A tyrosine at the end of a helix is the landmark of this site on large ribosomal subunit protein uL23. Beside it lie a nonpolar stretch of the same helix and loops rich in acidic residues. The binder is an antibody Fv, with residues numbered sequentially along each chain. All structures and binding effects described here are computed predictions, and none has been measured.

Target sequence: MEIIIKPVLTEKMTALTDKQRKVAFIVAKEANKIEIKKAVEAMYGVNVLAVNTQRYQGTAKSRYTKAGVISGRTNSFKKAIVTLAEGDSIDFFSNI

Starting design: VH: EVKLQESGPSLVKPSQTLSLTCSVTGDSKYKYQISWIRQFPGNRLEYMGFVNYDGDTNYNPSLKSRISITRDTSKNQYYLDLNSVTTEDTAVYYCANQKGRYWGQGTTVTVSS VL: DIELTQSPATLSVTPGNSVSISCRASQSVTDSKGKTRLFWYQQKSHESPRLLIKYAKYLESGIPSRFSGSGSGTDFTLSINSVETEDLAVYFCQQSSSSTLTFGGGTKLEIK

This is the structural model for those sequences.
Amino acid sequence: MEIIIKPVLTEKMTALTDKQRKVAFIVAKEANKIEIKKAVEAMYGVNVLAVNTQRYQGTAKSRYTKAGVISGRTNSFKKAIVTLAEGDSIDFFSNI
Amino acid sequence: EVKLQESGPSLVKPSQTLSLTCSVTGDSKYKYQISWIRQFPGNRLEYMGFVNYDGDTNYNPSLKSRISITRDTSKNQYYLDLNSVTTEDTAVYYCANQKGRYWGQGTTVTVSS
Amino acid sequence: DIELTQSPATLSVTPGNSVSISCRASQSVTDSKGKTRLFWYQQKSHESPRLLIKYAKYLESGIPSRFSGSGSGTDFTLSINSVETEDLAVYFCQQSSSSTLTFGGGTKLEIK
């Protein structure tokens, strides 16, 4: 199972990266903080001091079918904010 | 623990394509940032290029016309192709993560007729 | 490309003494975010390179504290305090501040 799905590269998160050594990722909903730490350290070759997670409940969605109403939610996900050790950073852009 | 291992032919003829594989083993199937670096006789190191987590590549301009780096993330394998090799391409070839924390053992490739 | 010039090319030392290895860049290795993208590697005979120092001064995990890095701008130094026989190796500097990563030519440390 893929633990780290993609980085979060908004203006808000770019500012946190620049000032506080914090990087955000969309992660697997079932991933715990220990798994996330190990994955980030393995993928990027950095030391992670802390992981904070937030769960986002997707948007409720319903549609009509011949069998009845199908109800569900879209795009639920977990976001992790990792704090890197001093002297570590992650580069997300191909043109270094 | 993450381990990288290079594999491929040890002898390639001039004008052929050198094809190498970097196999990544460890606790999980991550999308790694993998660089290829080669070391010539006499110890000089040359960065060749890398593939980023999203599959984008960056190549050393001196190799740009001849190099291709690709991957199969389902196998955790990263590939180097170097076209139209000459004896000047004889080197030890390494794969490493982009930050340089994990390196493979290296594989020696000789280009000779 | 940013050229990295290492000096000396070869250095011979008695165990217990300290040494310094110089790396000079043809232009600044500071990126647009103000990070000094200069790294030091050790390579022992028949081994792959081993990362020692990140961003000019930060010691990589698992590296002995007798290794240290310093410098800024274009002039950088790797220092080994109280050299041990296991430190026999070639040492390389490397920069990643521009689009093309480059390595220094290496400094061979010999043990007397």
């Amino acid at each position: 199972m893929e633990i780290i799905i993609k980085p979060v590269l908004t203006e808000k998160m770019t500012a946190l990266t620049d000032k506080q050594r914090k990087v955000a990722f969309i992660v697997a909903k079932e991933a715990n903080k220990i798994e996330i730490k190990k994955a980030v350290e393995a993928m990027y070759g950095v030391n992670v001091l802390a992981v904070n997670t937030q769960r986002y409940q997707g948007t409720a969605k319903s549609r009509y079918t011949k069998a009845g109403v199908i109800s569900g939610r879209t795009n639920s996900f977990k976001k992790a904010i990792v704090t890197l050790a001093e002297g570590d950073s992650i580069d997300f852009f191909s043109n270094i | 623990e993450v381990k990288l291992q290079e594999s491929g032919p040890s002898l390639v003829k001039p004008s052929q394509t050198l094809s190498l594989t970097c196999s990544v083993t460890g606790d999980s199937k991550y999308k790694y940032q993998i660089s290829w670096i080669r070391q010539f006789p006499g110890n000089r190191l040359e960065y060749m290029g890398f593939v980023n987590y999203d599959g984008d590549t960056n190549y050393n301009p001196s190799l740009k016309s001849r190099i291709s780096i690709t991957r199969d993330t389902s196998k955790n394998q990263y590939y180097l192709d170097l076209n139209s090799v000459t004896t000047e391409d004889t080197a030890v070839y390494y794969c490493a993560n982009q930050k340089g924390r994990y390196w493979g053992q290296g594989t020696t490739v000789t280009v000779s007729s | 490309d940013i050229e990295l010039t290492q000096s000396p090319a070869t250095l011979s030392v008695t165990p217990g003494n300290s040494v310094s290895i110089s790396c000079r860049a043809s232009q600044s290795v500071t990126d647009s975010k103000g990070k000094t993208r200069l790294f030091w590697y050790q390579q022992k005979s028949h081994e792959s390179p081993r990362l020692l120092i990140k961003y000019a001064k930060y010691l990589e995990s698992g590296i002995p504290s007798r290794f240290s890095g310093s410098g800024s701008g274009t002039d950088f130094t790797l220092s080994i305090n109280s050299v041990e026989t296991e430190d026999l190796a070639v040492y390389f500097c490397q920069q990643s501040s521009s689009s093309t990563l480059t390595f220094g030519g290496g400094t061979k440390l010999e043990i007397k």

That tyrosine is the target's Y44. In the starting design, which is the first lead, the heavy chain meets it along with the neighboring A42 and M43, while the light chain forms salt bridges to the target's D18, D88 and D91. Each mutant is built on the current lead and compared with it.

What does heavy-chain F50I do in CDR-H2? It leaves predicted binding about the same and is not kept. The phenylalanine rests against the target's I96, whereas the smaller isoleucine meets S94. Nearby contacts rearrange too, with heavy-chain Y53 moving from the target's P7 to Y44. The position seems able to take either hydrophobic side chain.

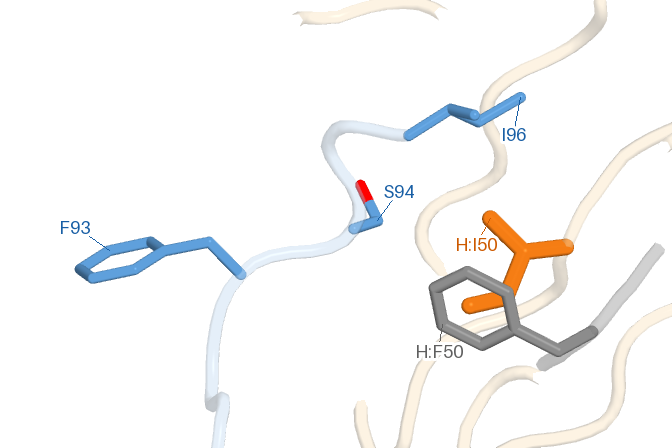
Heavy-chain F50I near target F93, S94 and I96, with the old side chain in gray, the new one in orange and the target's residues in blue. Each close-up shows one of several predicted models, with close polar atoms joined by dashes; the text follows the consensus of the predictions, so the two can differ.

How does heavy-chain Y30K fare together with heavy-chain N97Y? The mutant is predicted to bind far more weakly and is dropped. In CDR-H1, heavy-chain Y30 covers the target's I3, A39, A42 and M43, a nonpolar patch that should suit a ring better than a charge. In CDR-H3, heavy-chain N97 only grazes the target's Y44 and G45, where a tyrosine might be crowded. The mutant cannot be placed reliably on the target, and either edit could be responsible.

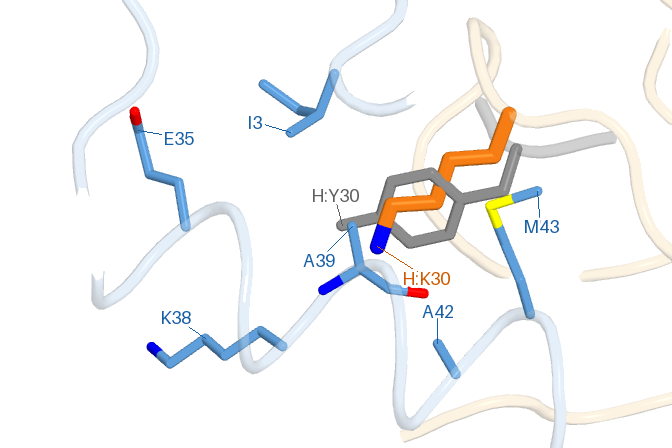
Heavy-chain Y30K, laid onto the earlier design's pose, near target I3, A39, A42 and M43.

What comes of heavy-chain R101K in CDR-H3? Predicted binding is essentially unchanged, so the current lead stands. Arginine lies along the target's G45 and V46, hydrogen bonding to the V46 backbone and to N47. Lysine keeps the positive charge but touches only G45, which suggests that those hydrogen bonds add little in this design.

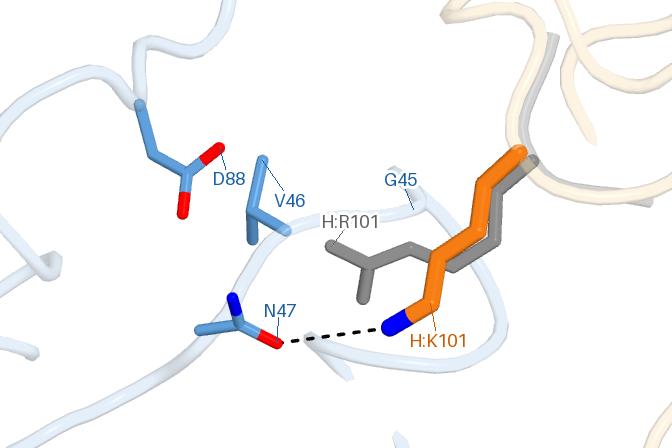
Heavy-chain R101K beside target G45, V46, N47 and D88.

What if CDR-H1 takes both heavy-chain K31N and heavy-chain Q33Y? The pair is predicted to destabilize the complex severely and is discarded. The lysine forms a salt bridge with the target's E2, which a neutral asparagine cannot do. The glutamine sits against the target's Y44, where a rigid ring may fit poorly. No trustworthy model of the complex emerges, so both explanations remain guesses.

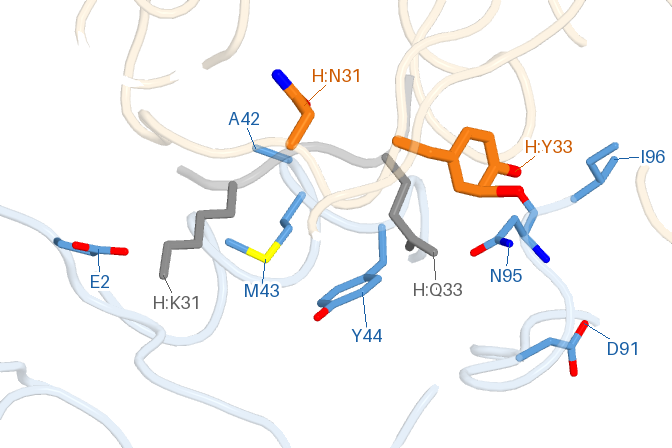
Heavy-chain Q33Y and K31N with target E2, M43, Y44 and D91.

Does heavy-chain D56L, in CDR-H2, make a difference? It is about neutral in silico and is not adopted. Neither aspartate nor leucine holds a lasting contact with the target, which probably explains why removing the charge matters so little. Elsewhere, heavy-chain K29 reaches the target's M1, and heavy-chain N52 loses its hydrogen bond to the backbone of the target's F92.

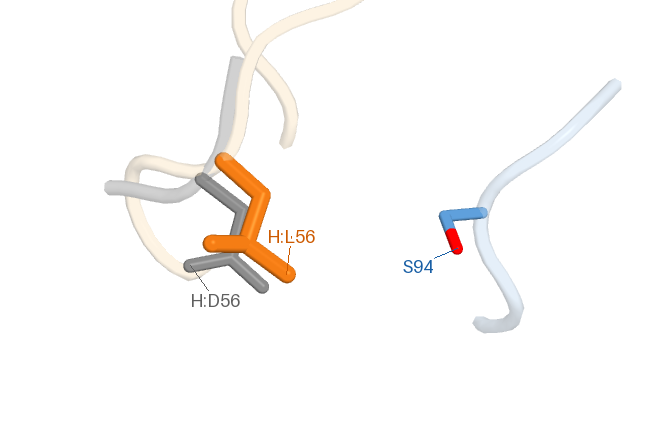
Heavy-chain D56L near target S94.

What happens when heavy-chain Y32F is paired with heavy-chain N52D? The combination is expected to hurt binding and is set aside. Without its hydroxyl, the CDR-H1 ring still meets the target's M43 but no longer A42. In CDR-H2, the asparagine's hydrogen bond to the backbone of the target's F92 disappears, and aspartate merely brushes S94. Aspartate cannot donate a hydrogen bond as an amide does, and it brings negative charge toward an acidic region. That is a plausible cost, though the two edits cannot be separated.

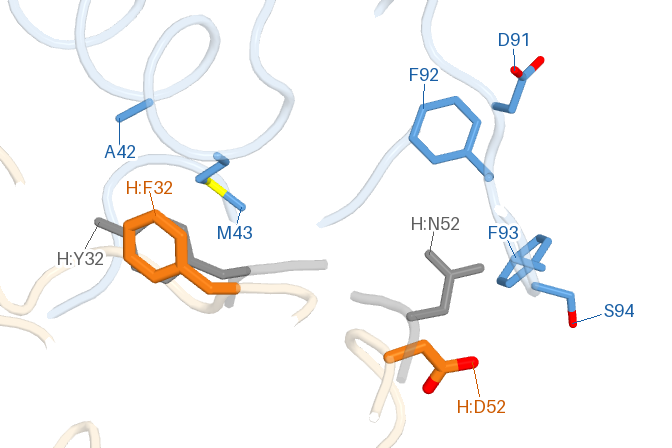
Heavy-chain Y32F and N52D with target A42, M43, F92 and S94.

How about heavy-chain N58L with light-chain S99D? This mutant outperforms the starting design in silico and becomes the current lead, carrying both edits forward. In CDR-H2, a hydrogen bond to the backbone of the target's S94 gives way to leucine packing against that residue. The light-chain position, in CDR-L3, has no consistent target contact before or after. Farther off, heavy-chain R101 gains a salt bridge with the target's D88, and heavy-chain K29 meets M1. The benefit may be partly indirect and cannot be assigned to either edit alone.

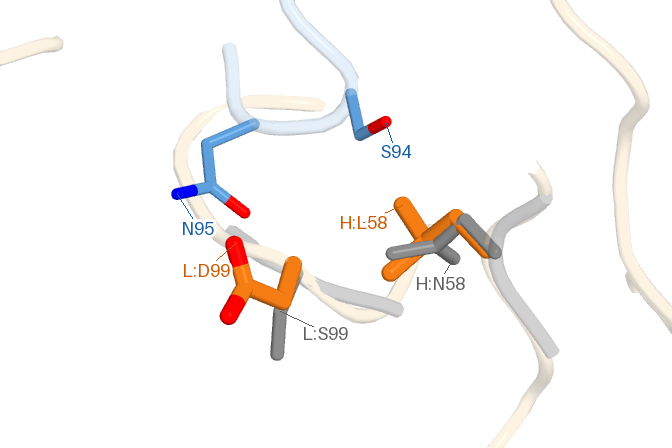
Heavy-chain N58L and light-chain S99D with target S94 and N95.

What is the effect of heavy-chain K31R plus light-chain D31N? Together they are predicted to weaken binding sharply, and neither is kept. Arginine preserves the charge, yet it loses the lysine's salt bridge with the target's E2 and only skims M43. Heavy-chain Q33 and N52 also lose hydrogen bonds to the backbone of the target's D91 and F92, respectively. The reach and shape of lysine may matter here, although the CDR-L1 edit could act indirectly despite having no regular target contact in either form.

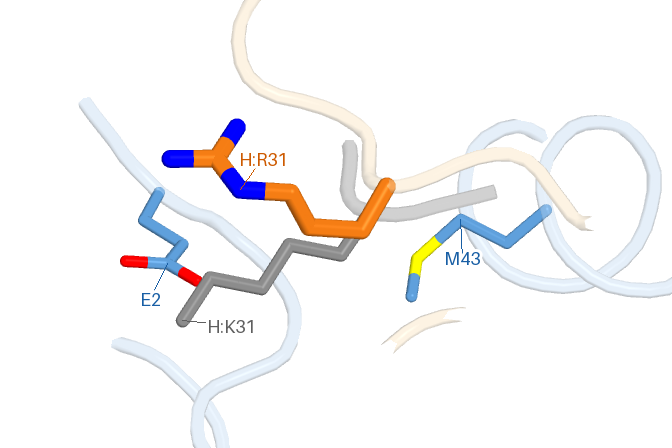
Heavy-chain K31R with target E2 and M43.

Where does heavy-chain N97H lead on its own? It underperforms in silico, leaving the current lead in place. Asparagine hardly reaches the target, while histidine presses against M43 and Y44 and hydrogen bonds to the M43 backbone. However, heavy-chain Q33 loses its hold on the target's Y44 and D91, and heavy-chain N52 loses its bond to F92. The larger ring seems to make its contacts at its neighbors' expense, a reading consistent with the earlier mutant that put tyrosine here.

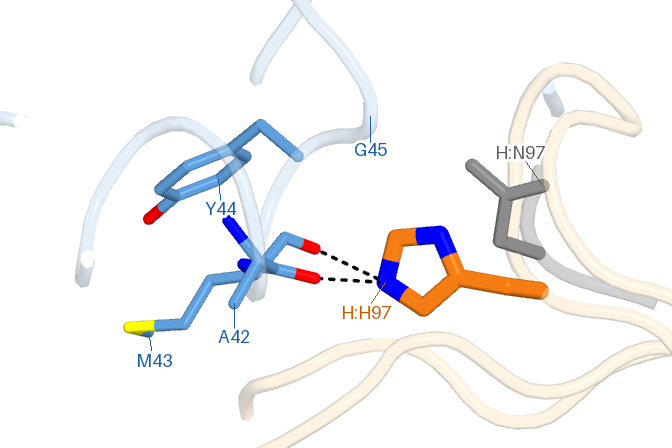
Heavy-chain N97H beside target A42, M43, Y44 and G45.

What follows from heavy-chain K29Y combined with light-chain Y58K? The mutant is predicted to bind much more weakly and goes no further. The CDR-H1 lysine touches the target's M1, and the CDR-L2 tyrosine lies over the target's E86 and G87. A lysine near E86 might look attractive for its charge, but it gives up a broad, flat face. With no dependable binding arrangement to inspect, the loss cannot be traced to one edit.

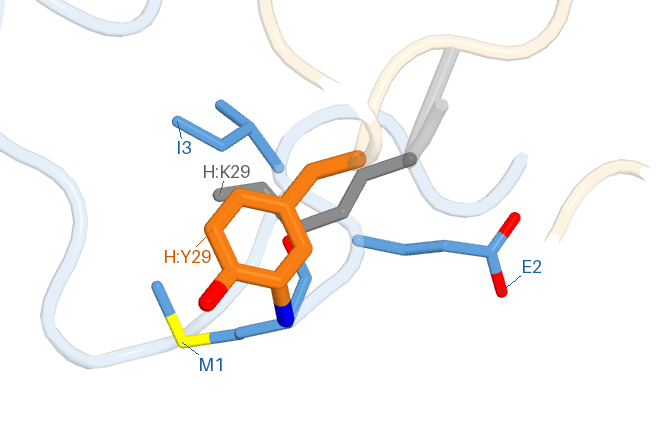
Heavy-chain K29Y near target M1, E2 and I3.

What does CDR-H3 make of heavy-chain K99S? The edit is predicted to stabilize the complex, and this mutant takes over as the current lead. Lysine forms a salt bridge with the target's D91 and a hydrogen bond to the S89 backbone. Serine instead nestles against the target's G45 and hydrogen bonds to the backbone of Y44 and G45. Light-chain S61 also gains a hydrogen bond to the target's N47, while heavy-chain L58 leaves S94. A short polar side chain probably fits closely at the helix end, and it avoids the cost of stripping water from a charge.

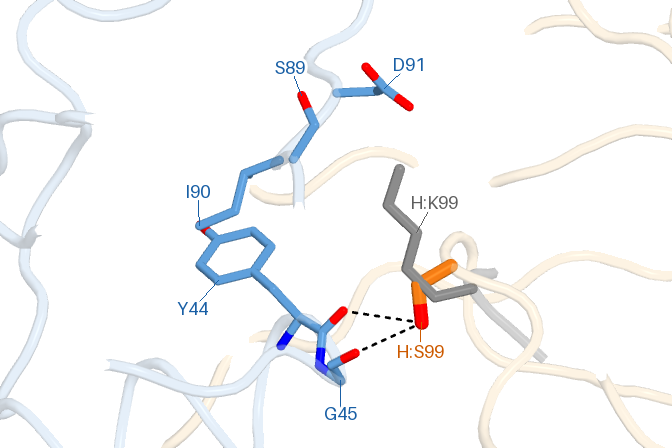
Heavy-chain K99S with target Y44, G45, S89 and D91.

What about light-chain Y58T by itself? It is expected to hurt binding badly and is rejected. Tyrosine spans the target's E86 and G87, but threonine reaches only G87, and light-chain K35 loses its hydrogen bond to the target's S89. Since the mutant with lysine here also fares poorly in silico, the likely requirement is a ring broad enough to cover this loop, where glycine leaves the backbone exposed.

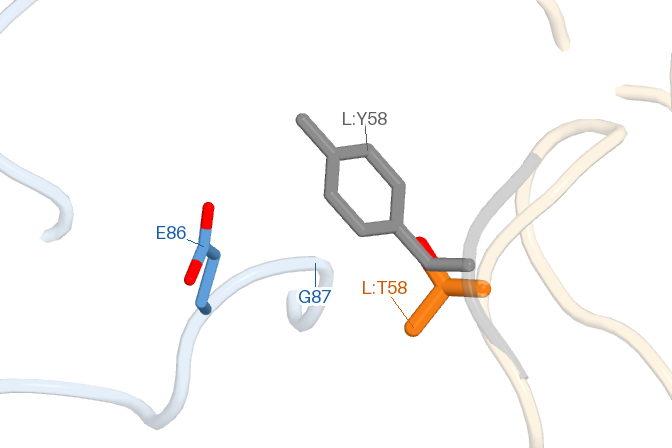
Light-chain Y58T against target E86 and G87.

How does heavy-chain Q98N play out in CDR-H3? The mutant is predicted to bind more tightly and becomes the current lead. Glutamine leans on the target's I96, whereas asparagine, shorter by one carbon, makes only glancing contact with D91 and F93. The contacts do not explain the gain, although the shorter amide may let the loop settle more comfortably.

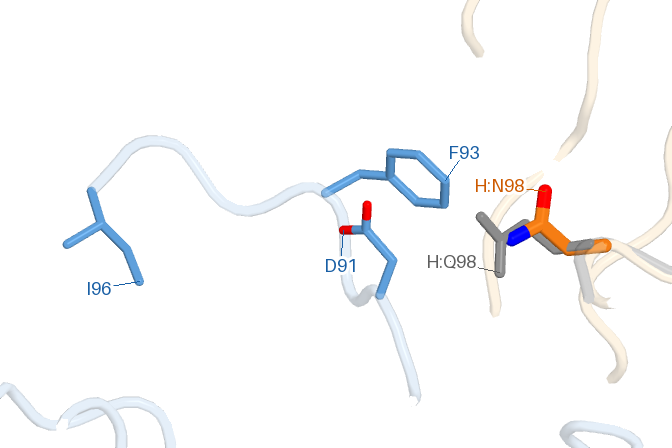
Heavy-chain Q98N near target D91, F93 and I96.

What results from heavy-chain Y32W alongside heavy-chain S99K? The pair underperforms by a wide margin in silico and is not retained. One edit enlarges the ring that meets the target's M43. The other restores lysine in place of the serine bonded to the backbone of the target's Y44 and G45. Both add bulk around the helix end, but the mutant's position on the target is too uncertain to show what gives way.

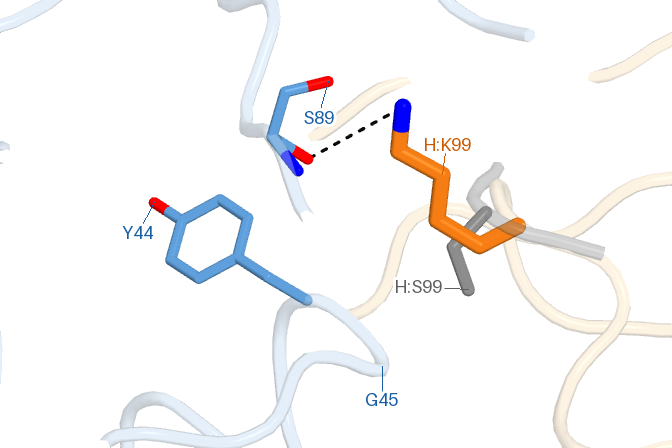
Heavy-chain S99K with target Y44, G45 and S89.

And heavy-chain S99K alone? It is predicted to destabilize the complex greatly, so serine stays. Lysine recovers its salt bridge with the target's D91 and its bond to the S89 backbone, but gives up serine's bonds to Y44 and G45. Heavy-chain F50 also loses contact with the target's F93, and light-chain K35 loses its bond to S89. With either glutamine or asparagine at heavy-chain position 98, the predictions thus prefer serine's close backbone fit to the salt bridge.

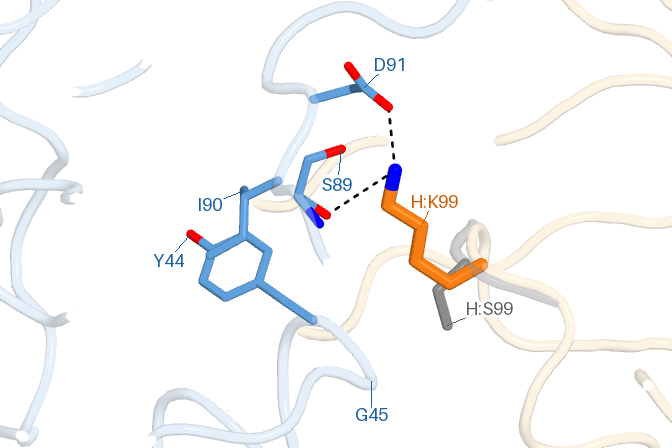
Heavy-chain S99K among target Y44, G45, S89 and D91.

What does heavy-chain Y32W do as a single edit? It is predicted to weaken binding markedly and is left behind. Tryptophan still touches the target's M43, but the binder shifts. Heavy-chain Y30 slides from the target's A39 and A42 toward P7 and Y44, and heavy-chain Q33 loses Y44. The double ring appears too large to fit without displacing its neighbors.

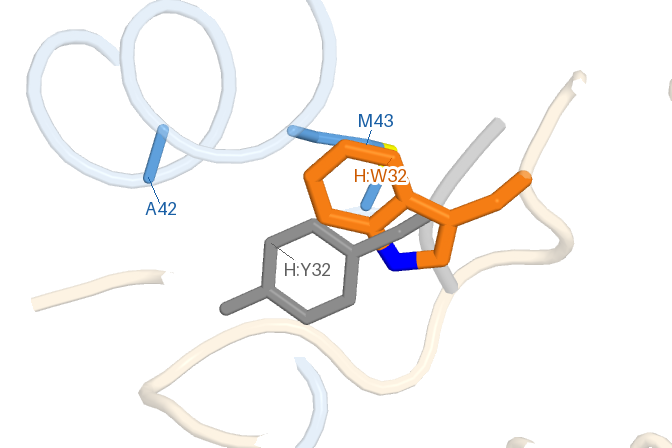
Heavy-chain Y32W beside target A42 and M43.

What happens when heavy-chain Y32W is joined by light-chain K33N? The mutant falls far short of the current lead in silico, and no credible bound structure is found. In CDR-L1, the lysine lies against the target's D18 and forms a salt bridge that asparagine cannot replace. Because tryptophan alone already brings a large predicted loss, this result says little about the value of that bridge.

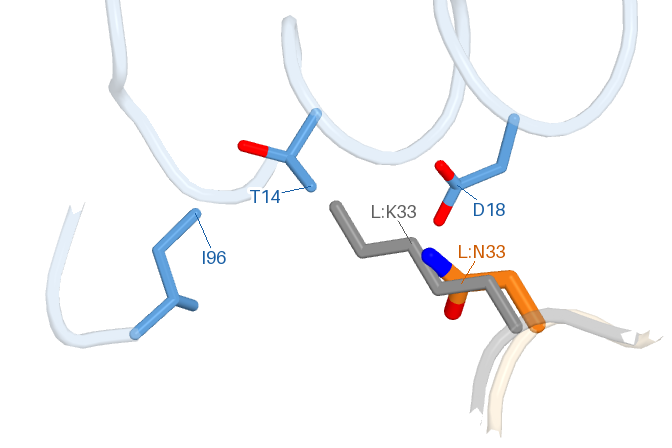
Light-chain K33N, laid onto the earlier design's pose, near target T14, D18 and I96.

Which design comes out best overall? It is the one carrying heavy-chain N58L, Q98N and K99S with light-chain S99D. It far outperforms the starting design in silico, though its modelled interface is only moderately certain.

Final design: VH: EVKLQESGPSLVKPSQTLSLTCSVTGDSKYKYQISWIRQFPGNRLEYMGFVNYDGDTLYNPSLKSRISITRDTSKNQYYLDLNSVTTEDTAVYYCANNSGRYWGQGTTVTVSS VL: DIELTQSPATLSVTPGNSVSISCRASQSVTDSKGKTRLFWYQQKSHESPRLLIKYAKYLESGIPSRFSGSGSGTDFTLSINSVETEDLAVYFCQQSSSDTLTFGGGTKLEIK

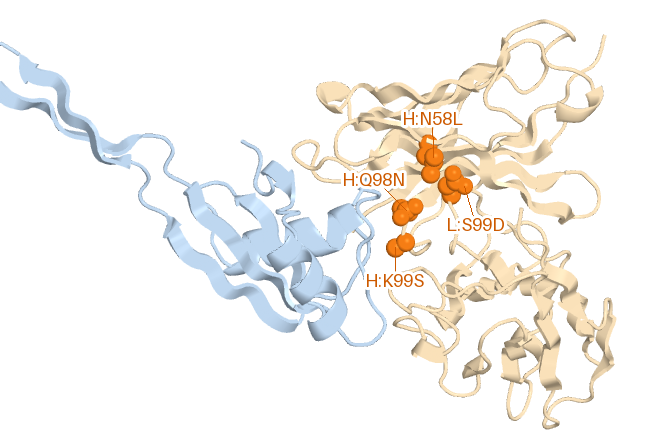
The whole final complex, with the target in pale blue, the binder in pale orange and the side chains that differ from the start as orange spheres.

So what does this target want from a binder? The predictions favor a close fit around its helix end. In the best design, heavy-chain Y30 and Y32 cover the nonpolar patch of the target's A39, A42 and M43, heavy-chain Q33 meets Y44, and a small hydrogen-bonding serine at heavy-chain position 99 engages the backbone of Y44 and G45. Asparagine is the preferred side chain among those tried at heavy-chain positions 97 and 98. Light-chain Y58 supplies the broad ring favored over the target's E86 and G87, while heavy-chain Y53 and N52 hold the target's F92 by packing and a backbone hydrogen bond.

Positive charges answer the target's acids: heavy-chain K31 pairs with E2, light-chain K33 with D18, light-chain K54 with D88 and light-chain R37 with D91, though none is tested in isolation. Light-chain E60 remains near the target's D88, a possible source of repulsion. Heavy-chain positions 50, 56 and 101 tolerate the edits tried. The predictions argue against larger side chains at heavy-chain positions 32, 97 and 99, against shrinking light-chain Y58, and against adding a contact or salt bridge that disturbs the fit around it.